The hard part of this site is that it is two surfaces in one. The target is CyaY, a bacterial protein involved in iron-sulfur cluster assembly. One part of the site is a set of β-strands showing greasy side chains and a tryptophan, with small alanines and glycines between them. The other is a helix and nearby loops rich in glutamine. An antibody Fv has to bury hydrophobic groups against the first without leaving the second's polar groups unsatisfied. Everything below, structures and binding effects alike, is computed from models and has not been tested in the lab.

Target sequence: MMWPLAKVKFMSEAQFHEQVDDLFLQVEEILDEAESDIDYVNTSGLLTISCENASQIILSRQPPLSQVWLACLAGGLHFEQQQGSWRLTTDKSQTLGQCLAQALQAQAQERFDCSALDVLPA
Starting binder, heavy then light chain: VH: EVQLVESGGGLVQPDGSLRLSCAVSGYSGSFFVIMNWIRQAPGKGLEWVASVFNLGGTTYNPSVKGRITISRDDSKNTFYLQMNSLRAEDTAVYYCARAEYDPDGHIVIVWGQGTLVTVSS VL: DIQLTQSPSSLSASVGDRVTITCRASQSISSKYFAVLNWYQQKPGKAPKLLIYAASTLASGVPSRFSGSGSGTDFTLTISSLQPEDFATYYCQQRYSLPLTFGQGTKVEIK

Computed backbone of the complex, before any changes:
């Protein structure tokens, strides 16, 4: 057990940040194609989405837990990587892409195809 | 345990202005917080007025658009409702309410006691 | 805008009765991932108190005689055995989309 066996169960903090950076870039690319007036700001480890009606959707990183959190009008959702996909901690059949699309439908009244966020299906 | 105390209500003339405060104590450190102002006219139901999201986004009921501004002062842990061009129909008890989401997605909603705003000549 | 219509507007009941209050939304407010209808109890001169969130989840400290159910457009609050302290007005609220809206309320009076 003395070989470099560490971190078999979870990614390093550096790997986590790289994965979340890629995730946020993909979300920004999806939002760049929006028909409605959507703005976003990516600073301080957060991606803040401002919908046309001024409501917000926030994606934040939680490095100690290796999670991404989604805050929206409907509530707070927490996602962890499982087999290369970001999956809802309370229901692993649901992905970040699915939940984000639902939040955008509700708050921006626009359909988005967020399936690209599910890079590696389970 | 979070507690909310509203203040700043009172009698005001039509077209007047008033600033309500919501002081928050017992901070929980929750990541997902939405602060709300909700009003209730005498003998009537509840009406949402405005919200501010944890990172500063604000949104308003269309019925008060352009007359009401919600804001926050993080250094005082206090939220404000600035009301301008007041009308008789703005007469109500104004509540602040804090919606908090824990890591498991459970919701806790705490209400203040309310502050009465009366718009009368 | 999503309008919520409660039924009945008022009712009188005896201690021990089963009470059912309905809330109907003008459009669907639940999905595969979200069910964002809340129920509140308000007593005269007091702030509202959260009873049920997410249509069916009992808030902390709320007696088990309260329950919520429903999805889509039709939601129900049930009090299985009415107690004297349950004399109040009950409101549903949707948090699915803006503007946030409440039902008009249901007043429960003790006979």
């Amino acid at each position: 057990m003395m070989w470099p066996l560490a971190k078999v169960k979870f990614m390093s903090e550096a790997q986590f940040h790289e994965q979340v950076d890629d995730l946020f870039l993909q979300v920004e690319e999806i939002l760049d194609e929006a028909e409605s007036d959507i703005d976003y700001v990516n600073t301080s480890g957060l991606l803040t989405i401002s919908c046309e009606n001024a409501s917000q959707i926030i994606l934040s990183r939680q490095p100690p837990l290796s999670q991404v959190w989604l805050a929206c009008l409907a509530g707070g959702l927490h996602f962890e990587q499982q087999q290369g996909s970001w999956r809802l901690t309370t229901d692993k059949s649901q992905t970040l892409g699915q939940c984000l699309a639902q939040a955008l439908q509700a708050q921006a009244q626009e359909r988005f195809d967020c399936s690209a966020l599910d890079v590696l299906p389970a | 345990e979070v507690q909310l105390v509203e203040s700043g209500g009172g009698l005001v003339q039509p077209d007047g202005s008033l600033r309500l405060s919501c002081a928050v104590s017992g901070y929980s450190g929750s990541f997902f917080v939405i602060m709300n102002w909700i009003r209730q006219a005498p003998g009537k139901g509840l009406e949402w007025v405005a919200s501010v999201f944890n990172l500063g986004g604000t949104t308003y009921n269309p019925s008060v658009k352009g007359r009401i501004t919600i804001s926050r002062d993080d250094s005082k842990n206090t939220f404000y409702l600035q009301m301008n061009s007041l009308r008789a129909e703005d007469t109500a008890v104004y509540y602040c309410a804090r919606a908090e989401y824990d890591p498991d997605g459970h919701i806790v909603i705490v209400w203040g006691q309310g502050t009465l705003v009366t718009v009368s000549s | 805008d999503i309008q919520l219509t409660q039924s009945p507007s008022s009712l009188s009941a005896s201690v021990g009765d089963r009470v059912t209050i309905t809330c109907r939304a003008s459009q669907s407010i639940s999905s595969k991932y979200f069910a964002v209808l809340n129920w509140y109890q308000q007593k005269p001169g007091k702030a509202p108190k959260l009873l049920i969130y997410a249509a069916s989840t009992l808030a902390s400290g709320v007696p088990s005689r309260f329950s919520g159910s429903g999805s889509g457009t039709d939601f129900t609050l049930t009090i299985s055995s009415l107690q004297p302290e349950d004399f109040a007005t009950y409101y549903c609220q949707q948090r699915y989309s803006l503007p946030l809206t409440f039902g008009q309320g249901t007043k429960v009076e003790i006979k």

Numbers run sequentially along each chain as shown, not by an antibody scheme. H: and L: mark binder residues; residues without a prefix belong to the target.

In the starting model, H:Phe31 and H:Phe32 in CDR-H1 cover the strands around Trp69 and Ala71. H:Phe53 and H:Leu55 in CDR-H2 sit against Ser55 and Ile58, and the backbone of H:Gly57 hydrogen-bonds to Gln56. H:Tyr101 in CDR-H3 rests on Gly75. On the light chain, CDR-L1 brings L:Ser31, L:Tyr33 and L:Phe34 to the Gln94 and Gln102 side, with L:Phe34 also reaching Cys72, Ala74 and Leu77. In CDR-L3, L:Tyr96 meets Ala106, and L:Leu98 and L:Leu100 meet Leu73. This is the first parent.

Trial 1 pairs H:L55W in CDR-H2 with L:Y33T in CDR-L1. The short version for H:L55W plus L:Y33T: likely worse binding, so the parent stays. H:Leu55 had been against Ile58 and L:Tyr33 against Gln94 and Gln102; the model places neither new side chain dependably. Tryptophan may simply be too large for leucine's spot, but the pair can't be separated.

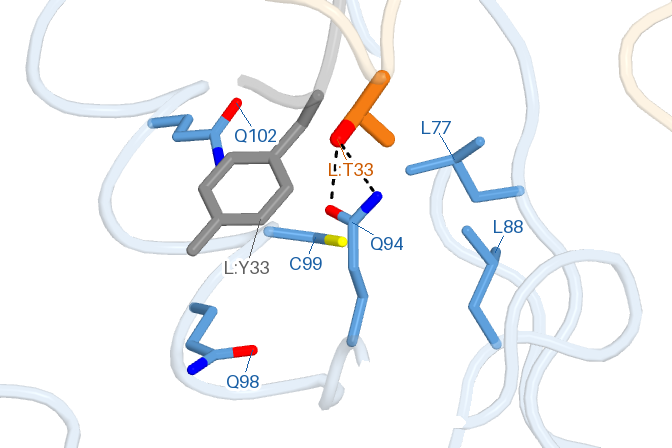
Close-up of L:Y33T with target residues including Leu77, Leu88, Gln94 and Gln102 (old side chain gray, new one orange, target blue). These views use one predicted model apiece and draw its polar contacts as dashes; only those that persist from model to model count as bonds in the text.

Trial 2 is a single replacement, L:F34Q, in CDR-L1. Within the binder, the L:F34Q change is predicted to decrease its affinity for the target, and the parent is kept. The phenylalanine lay over Cys72, Ala74, Leu77 and Gln102, while the glutamine has no reliable position. A likely reason is polarity: glutamine is a poor match for the mostly hydrophobic group it would face.

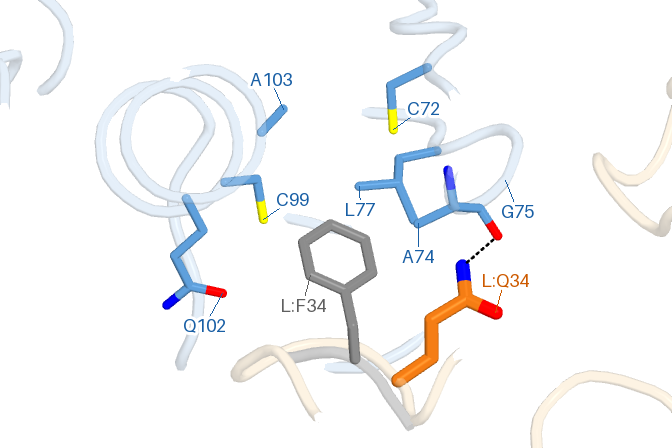
Close-up of L:F34Q with target residues including Cys72, Ala74, Leu77 and Gln102.

Trial 3 combines H:F31L in CDR-H1 with H:G105D in CDR-H3. Computed for H:F31L plus H:G105D: tighter binding to the target, so this becomes the new parent. H:Leu31 gives up the contacts with Ser60, Trp69 and Ala71 for a marginal one with Gln62. H:Asp105 gains a hydrogen bond to His78, where glycine had no steady contact, and the H:Tyr101 side chain now hydrogen-bonds to the backbone of Leu73. The new polar contacts may outweigh the lost aromatic one, though the pair was never split.

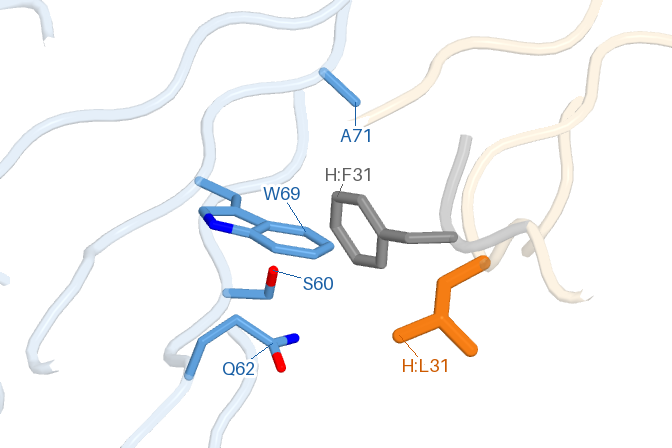
Close-up of H:F31L with target residues Ser60, Gln62, Trp69 and Ala71.

Trial 4 makes three replacements: H:F53L in CDR-H2, L:F34L in CDR-L1 and L:L100S in CDR-L3. Together, H:F53L, L:F34L and L:L100S seem to diminish predicted affinity severely, and the parent stands. In that parent, H:Phe53 covers Ser55, Gln56 and Leu73, L:Phe34 spans Leu70 to Ala103, and L:Leu100 meets Leu73. None of the new side chains is placed with confidence. All are smaller than what they replace, so lost bulk is a fair suspicion, but blame can't be assigned to one.

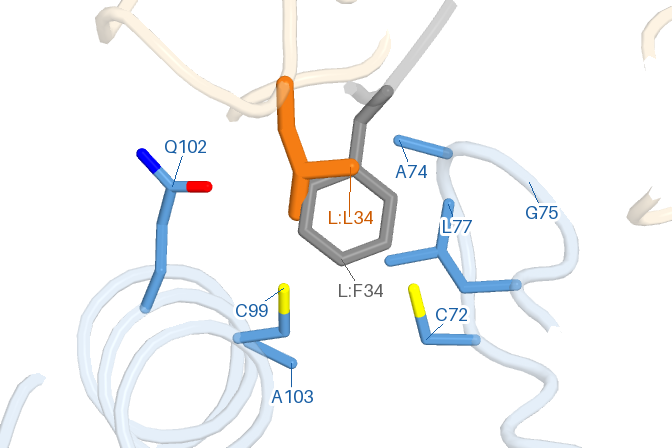
Close-up of L:F34L, the variant laid onto the earlier design's pose, with target residues including Cys72, Ala74, Leu77 and Gln102.

Trial 5 is H:I34L alone, in CDR-H1. Consequence of H:I34L: weakened binding, by prediction, and the parent is retained. H:Ile34 sits against Leu73, and leucine only grazes it. H:Phe32 also loses Ile58 and Ala71, and H:Tyr101 loses its bond to the Leu73 backbone; a new L:Lys32 contact with Gln94 doesn't make up for this. The two side chains are equally greasy, so the difference is probably one of shape.

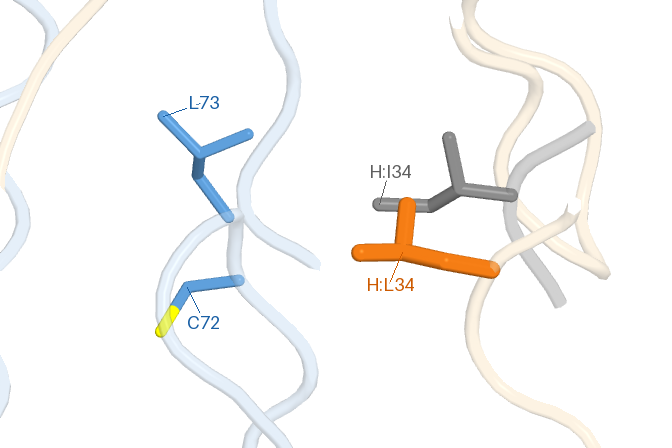
Close-up of H:I34L with target residues Cys72 and Leu73.

Trial 6 brings together H:F53L, H:D105N and L:F34I. Here's my read on H:F53L, H:D105N and L:F34I: probably a large loss in affinity, so the parent doesn't change. H:Phe53 and L:Phe34 have the broad contacts described in trial 4, and H:Asp105 is bonded to His78. The model gives no trustworthy placement for any replacement. Asparagine lacks aspartate's negative charge, which may matter beside a histidine, but these three aren't isolated either.

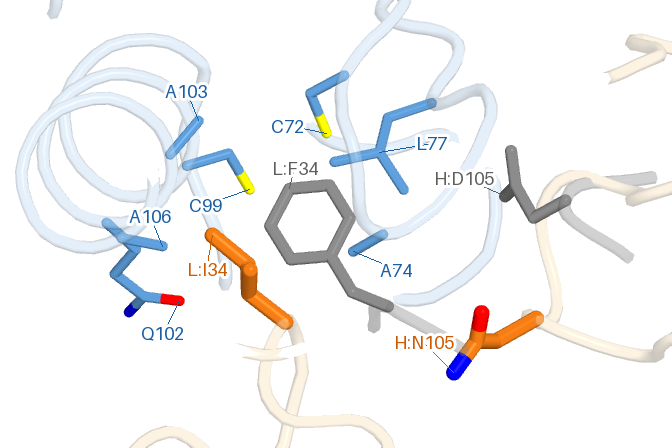
Close-up of L:F34I and H:D105N with target residues including Cys72, Ala74, Leu77 and Gln102.

Trial 7 is H:F32G, in CDR-H1. The short version for H:F32G: likely worse binding, and the parent holds. The phenylalanine lies against Ile58, Trp69 and Ala71; glycine has no side chain to offer and makes no steady contact. Losses spread to H:Ile34 on Leu73, H:Tyr101 on the Leu73 backbone and H:Asp105 on His78. The missing hydrophobic bulk is the probable cause.

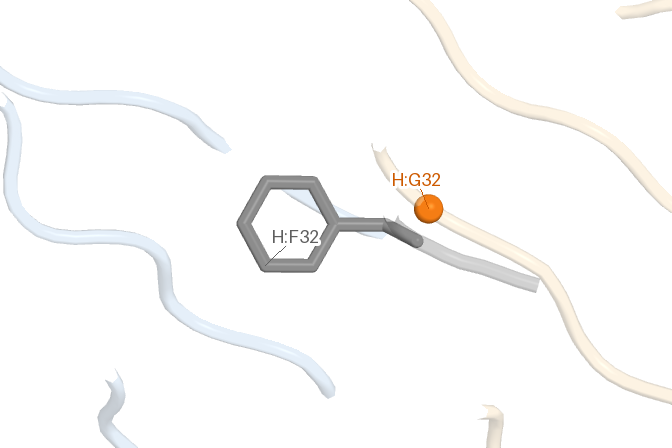
Close-up of H:F32G, the old binder laid onto the new pose, with no target residue close enough to be drawn.

Trial 8 tests the same position with H:F32Q. Within the binder, the H:F32Q change is expected to decrease its affinity for the target, so the parent remains. Glutamine keeps Ala71 but not Ile58 or Trp69. H:Ile34 also loses Leu73, L:Ser31 its hydrogen bond to Gln102, and L:Phe34 its contact with Leu70. A polar side chain is probably a poor substitute against this greasy strand surface.

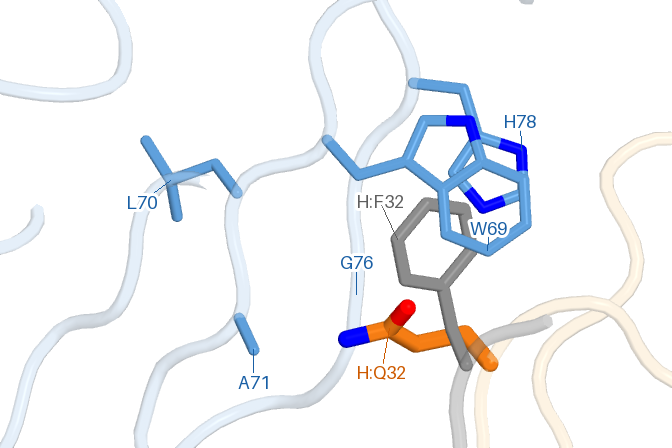
Close-up of H:F32Q, the old binder laid onto the new pose, with target residues including Trp69, Ala71 and His78.

Trial 9 is L:K32S, in CDR-L1. Computed for L:K32S: tighter binding to the target, and it is carried forward as the parent. Neither lysine nor serine has a steady contact here. Elsewhere, H:Phe32 and H:Leu55 gain Gln56 and H:Phe53 gains Ala54, while H:Ile34 loses Leu73 and L:Phe34 loses Leu70 and Gln102. That mixed exchange doesn't really explain the gain; removing a long, charged side chain may help, but that is a guess.

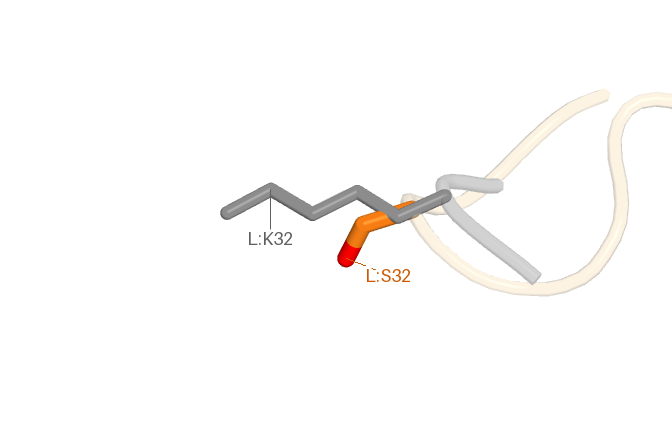
Close-up of L:K32S, with no target residue close enough to be drawn.

Trial 10 changes three CDR-L1 residues: L:S31I, L:Y33V and L:F34L. Together, L:S31I, L:Y33V and L:F34L seem to enhance predicted affinity, and they join the parent. L:Ser31's hydrogen bond to Gln102 gives way to L:Ile31 against Ala103. L:Tyr33 had touched Leu77, Leu88, Asp91, Gln94 and Cys99 and hydrogen-bonded to Gln94; L:Val33 keeps only Leu88. L:Leu34 holds Ala74 and Leu77 and trades Cys72 for Gly75. Meanwhile L:Ser32 hydrogen-bonds to Gln94 through its side chain and to Gln102 through its backbone. Perhaps that lets smaller hydrophobic neighbors work here, but it is the set that is favored, not any one member.

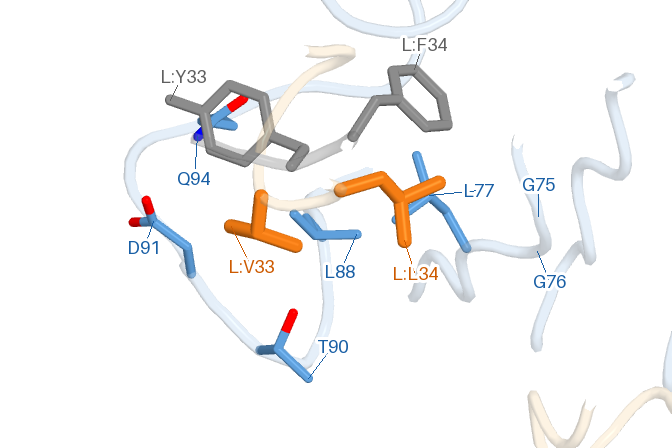
Close-up of L:Y33V and L:F34L with target residues including Gly75, Leu77, Leu88 and Gln94.

Trial 11 joins H:I107F in CDR-H3 to L:L98R in CDR-L3. Consequence of H:I107F plus L:L98R: severely weakened binding, by prediction, and the parent is unchanged. H:Ile107 had only a light touch on Ala74 and Gly75, and phenylalanine has nothing steady. L:Arg98 still lies against Leu73. H:Tyr101 swaps Leu73 for Ala74, L:Ile31 gains Cys72, and H:Thr59 loses its hydrogen bond to the Asn53 backbone. A charge beside Leu73 is a plausible problem, though not an isolated one.

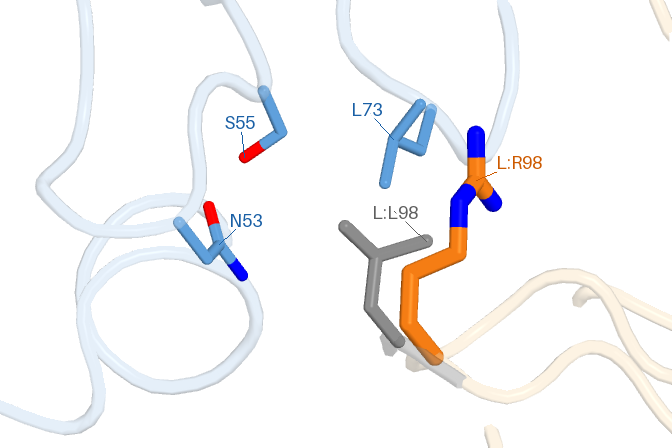
Close-up of L:L98R with target residues Asn53, Ser55 and Leu73.

Trial 12 pairs H:L31G in CDR-H1 with L:L98I in CDR-L3. Here's my read on H:L31G plus L:L98I: probably a loss in affinity, so the parent stays put. H:Leu31 now rests on Leu46, Ile58 and Trp69, and glycine abandons them all. L:Ile98 keeps Leu73 and adds Asn53. The contacts point toward the missing side chain at H:31, without proving it.

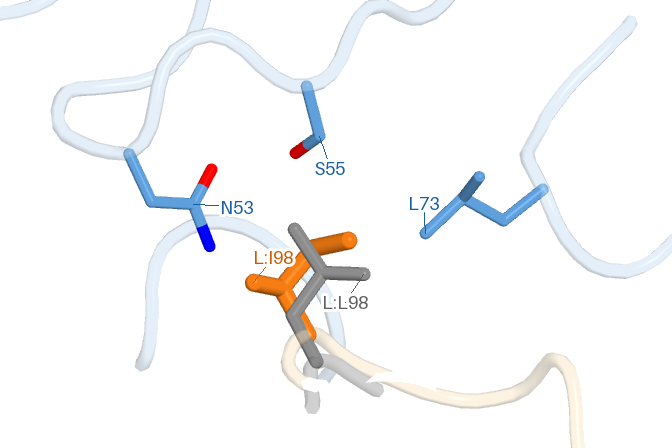
Close-up of L:L98I with target residues Asn53, Ser55 and Leu73.

Trial 13 combines H:G57P in CDR-H2, L:S32N in CDR-L1 and L:Y96W in CDR-L3. The short version for H:G57P, L:S32N and L:Y96W: likely much worse binding, and the parent survives. Locally, little looks wrong: H:Pro57 meets Gln56, L:Asn32 still hydrogen-bonds to Gln94 but loses the backbone bond to Gln102, and L:Trp96 stays on Ala106. Elsewhere, H:Phe32 loses Gln56, H:Tyr101 loses Leu73 and L:Ile31 loses Ala103. Every replacement is larger than the original, so crowding is possible; which one matters is unknown.

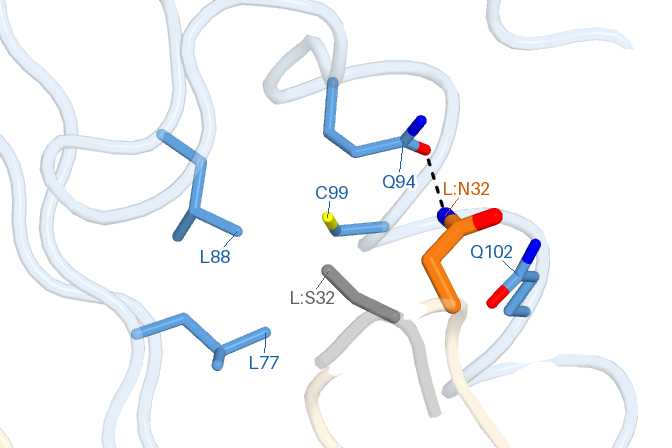
Close-up of L:S32N with target residues including Leu77, Leu88, Gln94 and Gln102.

Trial 14 is L:S97N, in CDR-L3. Within the binder, the L:S97N change is not predicted to alter its affinity for the target appreciably, so the parent keeps its serine. That serine lightly touches Leu73 and Ala106. Asparagine hydrogen-bonds to Asn53 and to the Ala106 backbone and also meets Gln107, while L:Ile31 gains Ala106 and L:Leu98 gains Ser55. The contacts alone would suggest a gain, and they don't explain why none is predicted.

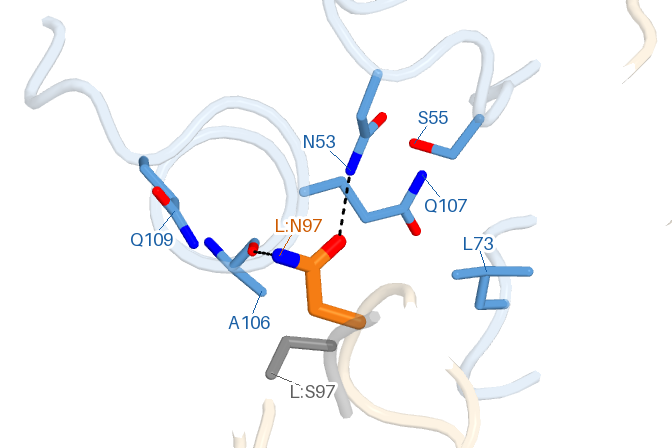
Close-up of L:S97N with target residues including Asn53, Leu73, Ala106 and Gln107.

Trial 15 is L:V36A, at the end of CDR-L1. Computed for L:V36A: much tighter binding to the target, making it the new parent. Both side chains rest on Ala74. Around them, H:Leu55 gains Val41, L:Leu34 gains Gly76, and the L:Arg95 backbone hydrogen-bonds to the backbone of Ala74. The smaller alanine may allow a closer fit.

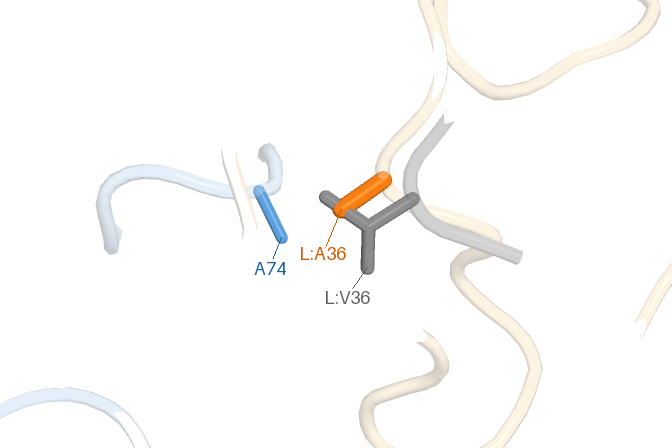
Close-up of L:V36A with target residue Ala74.

That parent is the overall best, and it is predicted to bind far more tightly than the starting design. It carries H:F31L, H:G105D, L:S31I, L:K32S, L:Y33V, L:F34L and L:V36A.

Final binder, heavy then light chain: VH: EVQLVESGGGLVQPDGSLRLSCAVSGYSGSLFVIMNWIRQAPGKGLEWVASVFNLGGTTYNPSVKGRITISRDDSKNTFYLQMNSLRAEDTAVYYCARAEYDPDDHIVIVWGQGTLVTVSS VL: DIQLTQSPSSLSASVGDRVTITCRASQSISISVLAALNWYQQKPGKAPKLLIYAASTLASGVPSRFSGSGSGTDFTLTISSLQPEDFATYYCQQRYSLPLTFGQGTKVEIK

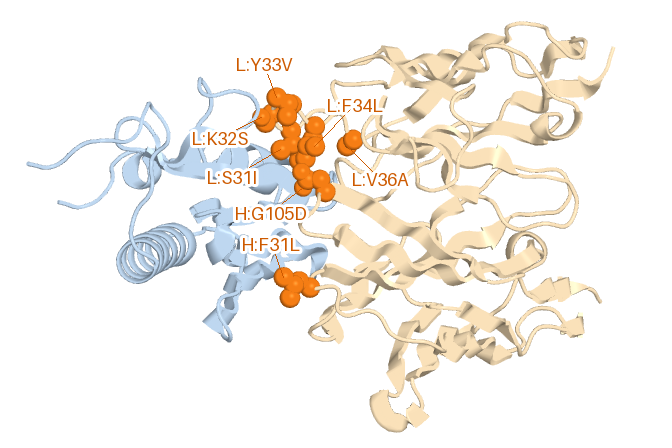
The whole final complex, target pale blue and binder pale orange, with the side chains that differ from the start as orange spheres.

So what does this target want? The predictions favor a hydrophobic heavy-chain core on the strands. H:32 is the clearest case: keep phenylalanine, now over Gln56, Ile58, Ala71 and Cys72, since glycine and glutamine each do worse alone. Keep isoleucine at H:34. Phenylalanine at H:53 and leucine at H:55 look worth keeping, but their replacements were tested only in company. At H:31, leucine is acceptable and glycine is suspect. H:Asp105, bonded to Trp69 and His78, suits a hydrogen-bonding acidic side chain, again with that caveat. H:Tyr101 adds both an aromatic face and a bond to the Leu73 backbone.

On the light chain, small and medium side chains are favored in CDR-L1. Alanine at L:36 and serine at L:32 are supported as single replacements, and L:Ser32 serves Gln94 and Gln102. Isoleucine, valine and leucine at L:31, L:33 and L:34 are supported only as a set. Avoid glutamine at L:34; leucine there fares badly in one combination and well in another, so its surroundings matter. At L:98, leucine remains the safer choice over arginine or isoleucine, though neither was tried alone. And don't count on an extra hydrogen bond to help: L:S97N adds them for no predicted gain.